The target, a phage integrase SAM-like domain-containing protein from Bacteroidales (possibly just one domain of it): MKNHNDTVSAPEALTIEDSNQAAPNVIDPAPTAEETISEPSEYEVMRTNAIAKKNHVIQTKLEKALNYTKQTMVAYMSEEDLNRLYAYIVEYSSGDTLQKISPVKVDSQLKSIDIMYFGWNIGKAFGRKRVHTATFIKNVFAHTLRDLEISTIEHKMSHTESVCHIKLNGNLS

The starting minibinder, 64 residues long: LVPELRAESQRIVNQILRARRQLRASGDGREIRRLKRRSDDLGKALVKVKDQIQAALAAEAAAQ

Predicted starting complex, target first:
Amino acid sequence: MKNHNDTVSAPEALTIEDSNQAAPNVIDPAPTAEETISEPSEYEVMRTNAIAKKNHVIQTKLEKALNYTKQTMVAYMSEEDLNRLYAYIVEYSSGDTLQKISPVKVDSQLKSIDIMYFGWNIGKAFGRKRVHTATFIKNVFAHTLRDLEISTIEHKMSHTESVCHIKLNGNLS
Amino acid sequence: LVPELRAESQRIVNQILRARRQLRASGDGREIRRLKRRSDDLGKALVKVKDQIQAALAAEAAAQ
């Protein structure tokens, strides 16, 4: 059951259903070693290039979000918890609602408002609705946010844009 | 070097998403714990590759 050739630089496994694209923007079709007819059509070349460009944009957004996460949170989280947070951000970027998560721990110096500001920036990076972002951080940072309702988090996120900079400046100085 | 690292980054992203899908579908507590650990390990690997990408980009810029 060895698939040692599946990862070769062969063309994609997409067997050409344009409607077959998955909704999640982060999930790429694996470039699978499918035996193409010996001369890929001009359309197939254009399609492959367009998919690659779209995937690059998605990777760039995720790269920025992960760098922001590391830069912002490394001083307040253990390596184990931060690595877990990275994986949750990847799942969040796909548009999925997180389930069965182990909440991450943060240093007690980070308050609810700081986490709401963090969440607002992550949600803005991916263009997500506030309720989706509020649900994400309430679940992921449950140790800090468990007592707050989603609607409260949403409300405070919409008004923290200029206020949350105060906490980050005071904590990171 | 950078295109290869970005391809590896994308493979790790896909592995995280696959592990999380399997986790959501599982009803077995042992499988859930195993998949959570795998997801965490992949998160670490992803950031390592992204750090390598940044280092490679910085090296290319410095050679200009």

The site is mostly helical. One stretch of the target contributes residues from Q59 to K70, another runs from E79 to S94, and a loop follows from D96 to S102. The binder lays two helices across this surface, which mixes nonpolar and aromatic side chains with charged ones. Computation alone supplies the structures and decides whether a change strengthens binding, weakens it or leaves it alone; nothing is measured. We compare each mutant with the parent sequence, meaning the best design so far.

Our first mutant is L57->I, and its predicted binding is preserved. Binder position 57 lies on helix 2, where neither leucine nor isoleucine makes lasting contact with the target. Moving a methyl branch here presumably changes little that the target can sense. We keep L57.

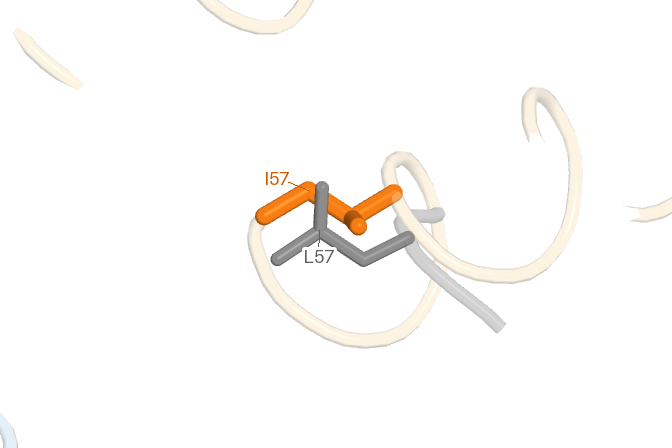
L57->I, with the old side chain gray and the new one orange; target residues, blue in close-ups, are too distant to be drawn here. Dashes in these pictures mark polar contacts in a single prediction; a bond that most other predictions lack is treated as absent in the text.

L23->Y is predicted to be highly detrimental relative to the parent sequence. On binder helix 1, L23 has a backbone hydrogen bond with target K100. Tyrosine bonds to the backbone of K100 and rests against that residue, but binder R24 loses both its packing and its salt bridge with target D96, and binder I32 leaves K100. The large ring may unsettle the fit along the target loop, so always look beyond the replaced residue.

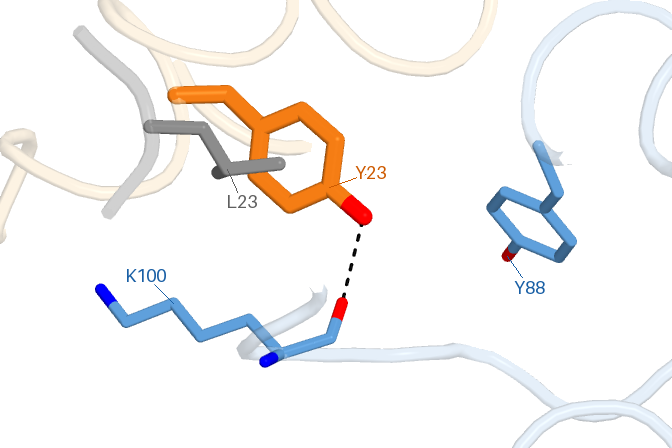
L23->Y beside target Y88 and K100.

Under L23->Q, modelled binding improves. Glutamine only grazes target K100, and packing is lost between binder Q10 and target Q59, binder R24 and target D96, and binder I32 and target K100. These contacts do not explain the gain. Unlike tyrosine, however, glutamine spares the salt bridge from R24 to D96, and a flexible polar side chain may suit this edge of the site. Q23 enters the parent sequence.

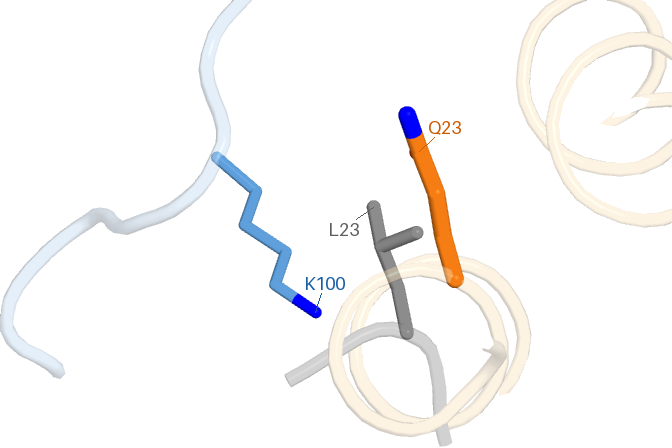
L23->Q beside target K100.

Set against this new parent sequence, K44->R is predicted to bind worse. On binder helix 2, K44 forms a salt bridge with target E79 and lies against target N83. Arginine keeps the N83 contact but loses the bridge. The charge is the same, so the longer side chain and its broad, flat tip may simply fit less well.

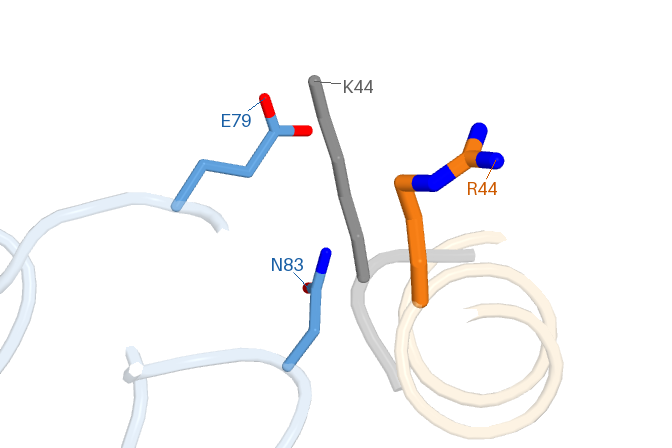
K44->R with target E79 and N83.

Next we assess I32->E, whose computed binding is on par with the parent sequence. Binder I32, on helix 2, now has no persistent target contact, and glutamate merely brushes target K100. An opposite charge nearby apparently offers little when the two hardly meet. I32 stays.

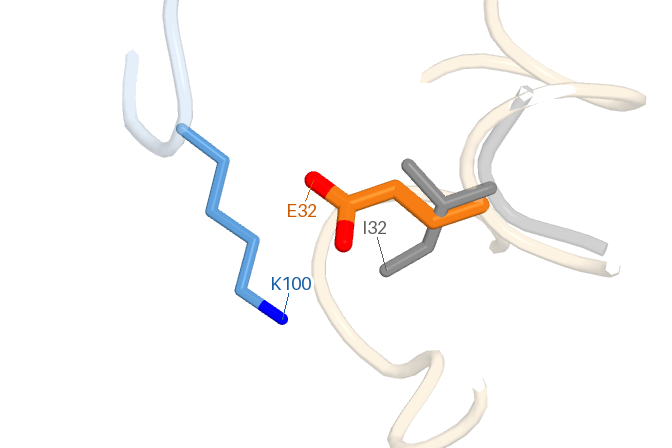
I32->E near target K100.

In mutant L17->Q, predicted binding is greatly diminished. From binder helix 1, L17 nestles against target V90, E91 and S94. Glutamine trades all of this for a hydrogen bond to S94. A polar group must shed water to make such a bond, so the net gain is probably too small to repay the lost packing.

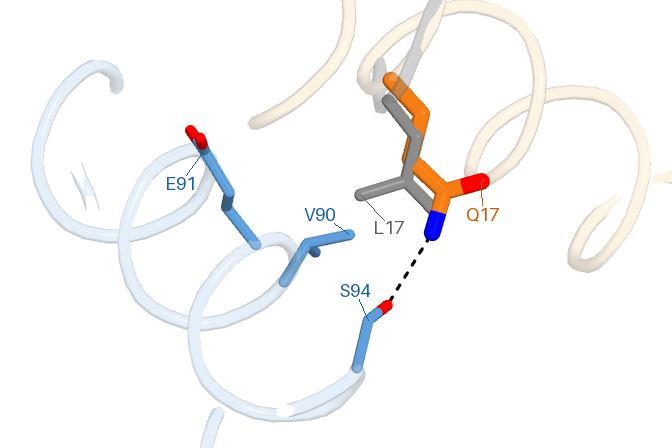
L17->Q with target V90, E91 and S94.

K44->E is expected to be detrimental to binding. The binder's new glutamate still lies against target N83, but it puts a negative charge close to target E79, where lysine makes a salt bridge. Turning attraction into repulsion is a plausible cause of the decline.

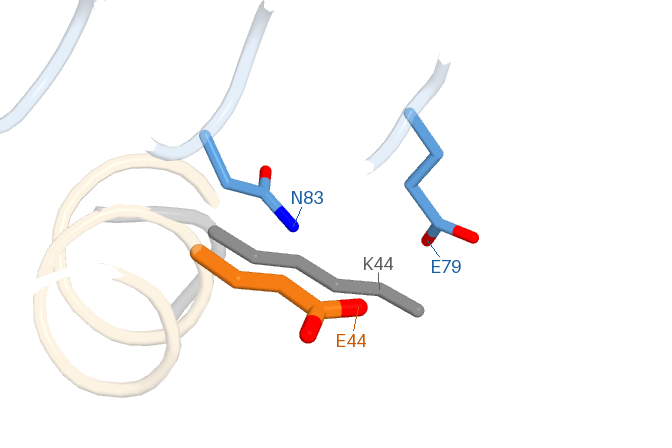
K44->E with target E79 and N83.

Under L57->I, now made in the parent sequence carrying Q23, modelled binding is again preserved. As before, neither side chain steadily engages the target, and we retain leucine.

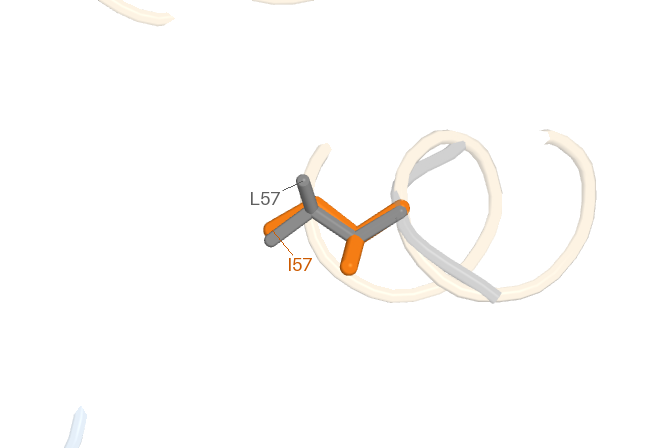
L57->I, with no target residue near enough to be drawn.

Compared with the parent sequence, R6->L is predicted to bind far worse. Binder R6, early in helix 1, makes a backbone hydrogen bond with target Q59 and a salt bridge with target E63. The mutant cannot be placed reliably on the target, so we cannot describe its contacts. Leucine has no charge to offer E63, which suggests that arginine helps secure this end of the binder.

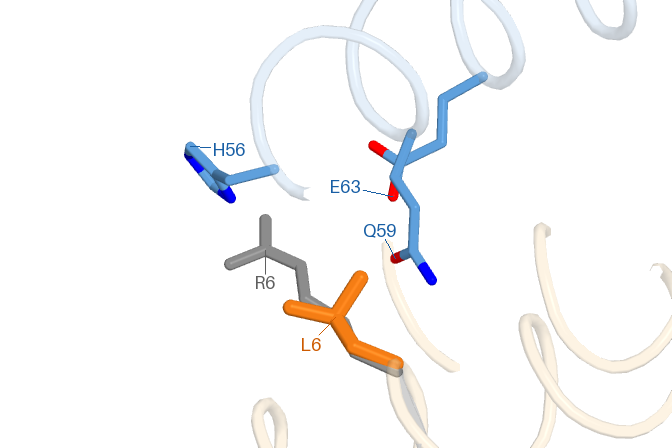
R6->L, laid onto the pose of the parent sequence, with target H56, Q59 and E63.

Now consider L17->S, whose computed binding is much weaker than that of the parent sequence. Where the binder's leucine reaches target V90, E91 and S94, the short serine holds no stable contact. Together with L17->Q, this points to packing as the job of position 17.

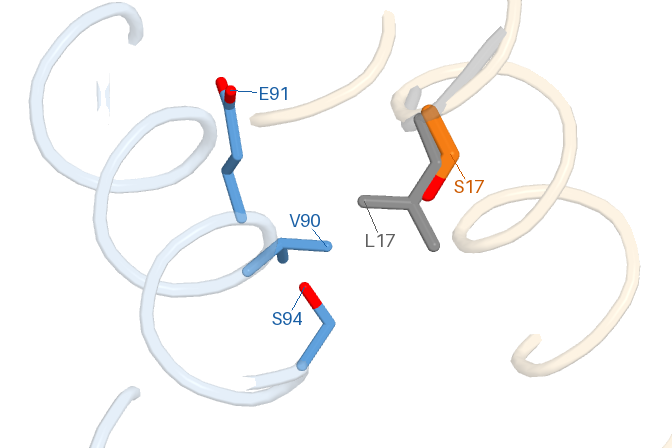
L17->S with target V90, E91 and S94.

In mutant K44->T, predicted binding falls sharply. Threonine hydrogen-bonds to target N83, replacing lysine's packing there and its salt bridge with target E79. Notice that this fares worse than reversing the charge, so electrostatics is unlikely to be the whole story. Threonine is short and branched at its beta carbon, which may cost both reach and helix stability.

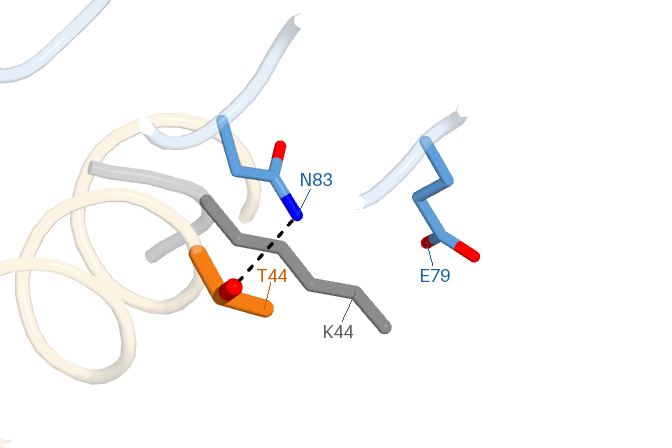
K44->T with target E79 and N83.

V47->Y is predicted to be neutral for binding. On binder helix 2, valine contacts target L66 and Y86, whereas tyrosine contacts target K70, L82 and Y86. Elsewhere, binder V13 gains packing with target L62, binder R21 a salt bridge with target D96, and binder Q23 a backbone hydrogen bond with target K100. Meanwhile binder Q10 loses its hydrogen bond to target Q59, and binder L17 its packing with target E91. Gains and losses seem to cancel, and V47 stays.

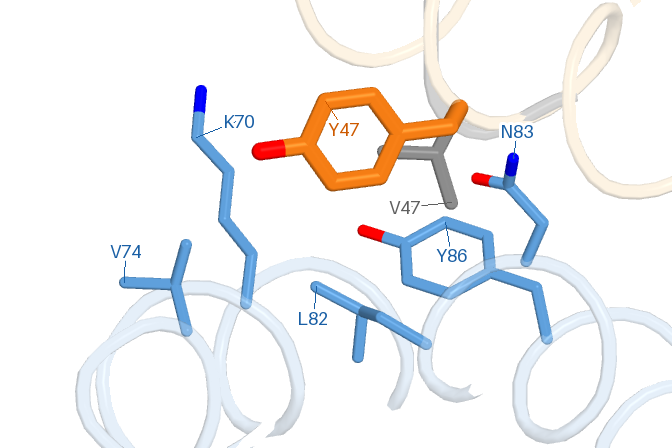
V47->Y, with the old binder laid onto the new pose, among target K70, V74, L82, N83 and Y86.

Under L17->Q, I32->E and K44->R together, modelled binding is severely impaired. Binder E32 gains a salt bridge with target K100, and binder R44 this time preserves lysine's contacts with target E79 and N83. Binder Q17, however, gives up leucine's packing and only skims target S94. The single mutants make position 17 the leading suspect, although this combination cannot apportion the damage.

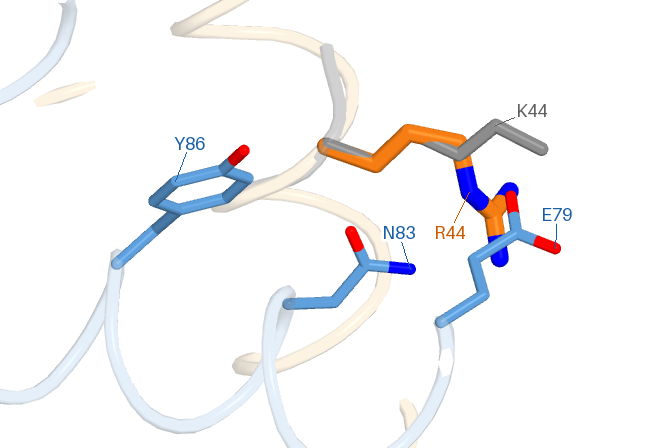
K44->R in the combined mutant, with target E79, N83 and Y86.

The mutant combining Q23->N, G43->L and K44->E is predicted to bind far worse than the parent sequence. No dependable model of the complex emerges, so the new contacts are unknown. In the parent sequence, binder Q23 lightly touches target K100, binder K44 pairs with target E79, and binder G43 on helix 2 just meets target N83, Y86 and A87. Leucine might crowd that spot, but K44->E is already unfavorable alone, and neither of the other replacements is tested separately.

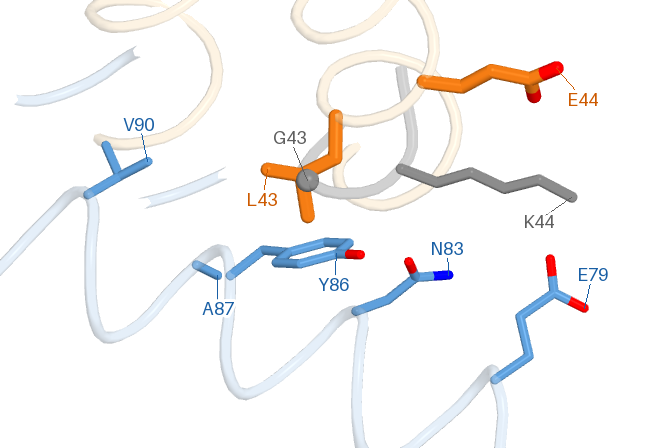
G43->L and K44->E with target E79, N83, Y86, A87 and V90.

We turn to L17->Q, R20->M and K50->Q together, and here computed binding is stronger than that of the parent sequence. On binder helix 1, R20 lies against target Y88 and E91, forms a salt bridge with E91 and bonds to the backbone of target Q99. Methionine gives up the polar links and settles among target A87, Y88, E91 and L98. On binder helix 2, K50 contacts target L66 and pairs with target E63; glutamine leaves E63, keeps L66 and adds target Y86. Binder Q17 retains only target V90 of leucine's partners.

Other contacts shift too. Binder V13 and L46 gain packing with target L62 and Y86 respectively, and binder K36 bonds to the backbone of target K100. Binder R24 loses its backbone hydrogen bond with K100, binder D40 its packing with target R84, and binder K44 its salt bridge with target E79. Broader nonpolar contact may outweigh the lost charge pairs, but no single replacement can take the credit. Notice that Q17 packs against V90 here, as it does not in the earlier mutants: context seems to matter. All three replacements enter the parent sequence.

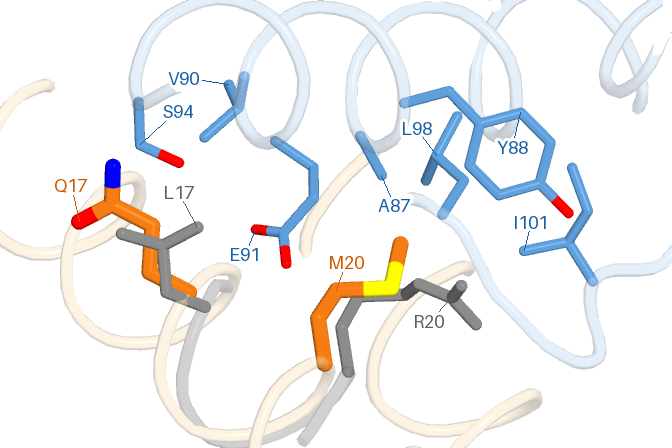
R20->M and L17->Q with target A87, Y88, V90, E91, S94, L98 and I101.

In mutant Q10->L, predicted binding is preserved. At this position on binder helix 1, glutamine and leucine alike make only glancing contact with target Q59, which may be why polarity matters little. We keep Q10.

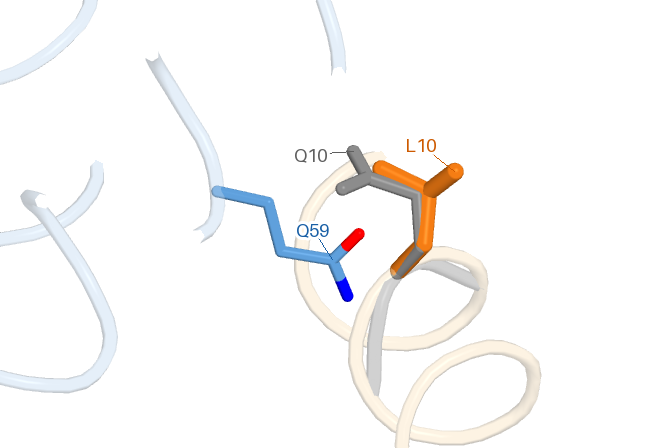
Q10->L beside target Q59.

The best design overall carries L17->Q, R20->M, L23->Q and K50->Q. It is predicted to bind better than the start, and its interface is modelled with confidence.

Its sequence: LVPELRAESQRIVNQIQRAMRQQRASGDGREIRRLKRRSDDLGKALVKVQDQIQAALAAEAAAQ

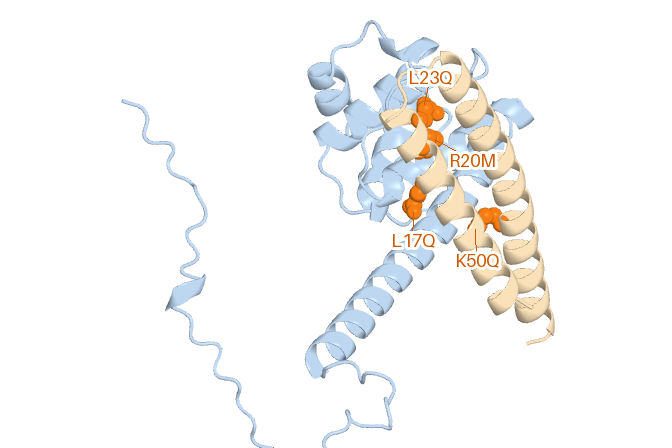
The whole final complex, with the target pale blue, the binder pale orange and the side chains that differ from the start as orange spheres.

What, then, does this target want? The predictions favor a well-packed center with polar contacts around it. On binder helix 1, V13, I16, Q17 and M20 cover target L62, A87, Y88, V90 and L98. On binder helix 2, L46, V47 and Q50 gather around target L66 and Y86. Binder position 17 appears to need a side chain that packs against V90: leucine serves, while glutamine is favored only in the company of M20 and Q50.

Around this center, the predictions favor arginine at binder position 6, facing target E63, and glutamine at binder position 23, beside target K100. They also favor lysine at binder position 44, against target N83, even though its salt bridge is absent from the final model. Binder R24, D40 and D51 supply complementary charges to target E91 and D96, R84, and K70 respectively, but none is tested by replacement. Binder positions 10, 32, 47 and 57 tolerate the single replacements tried, without predicted gain. The binder changes to avoid are leucine at 6, serine or an unaccompanied glutamine at 17, tyrosine at 23, and arginine, glutamate or especially threonine at 44. Treat added bulk at 43 with caution, since it appears only in a strongly disfavored combination.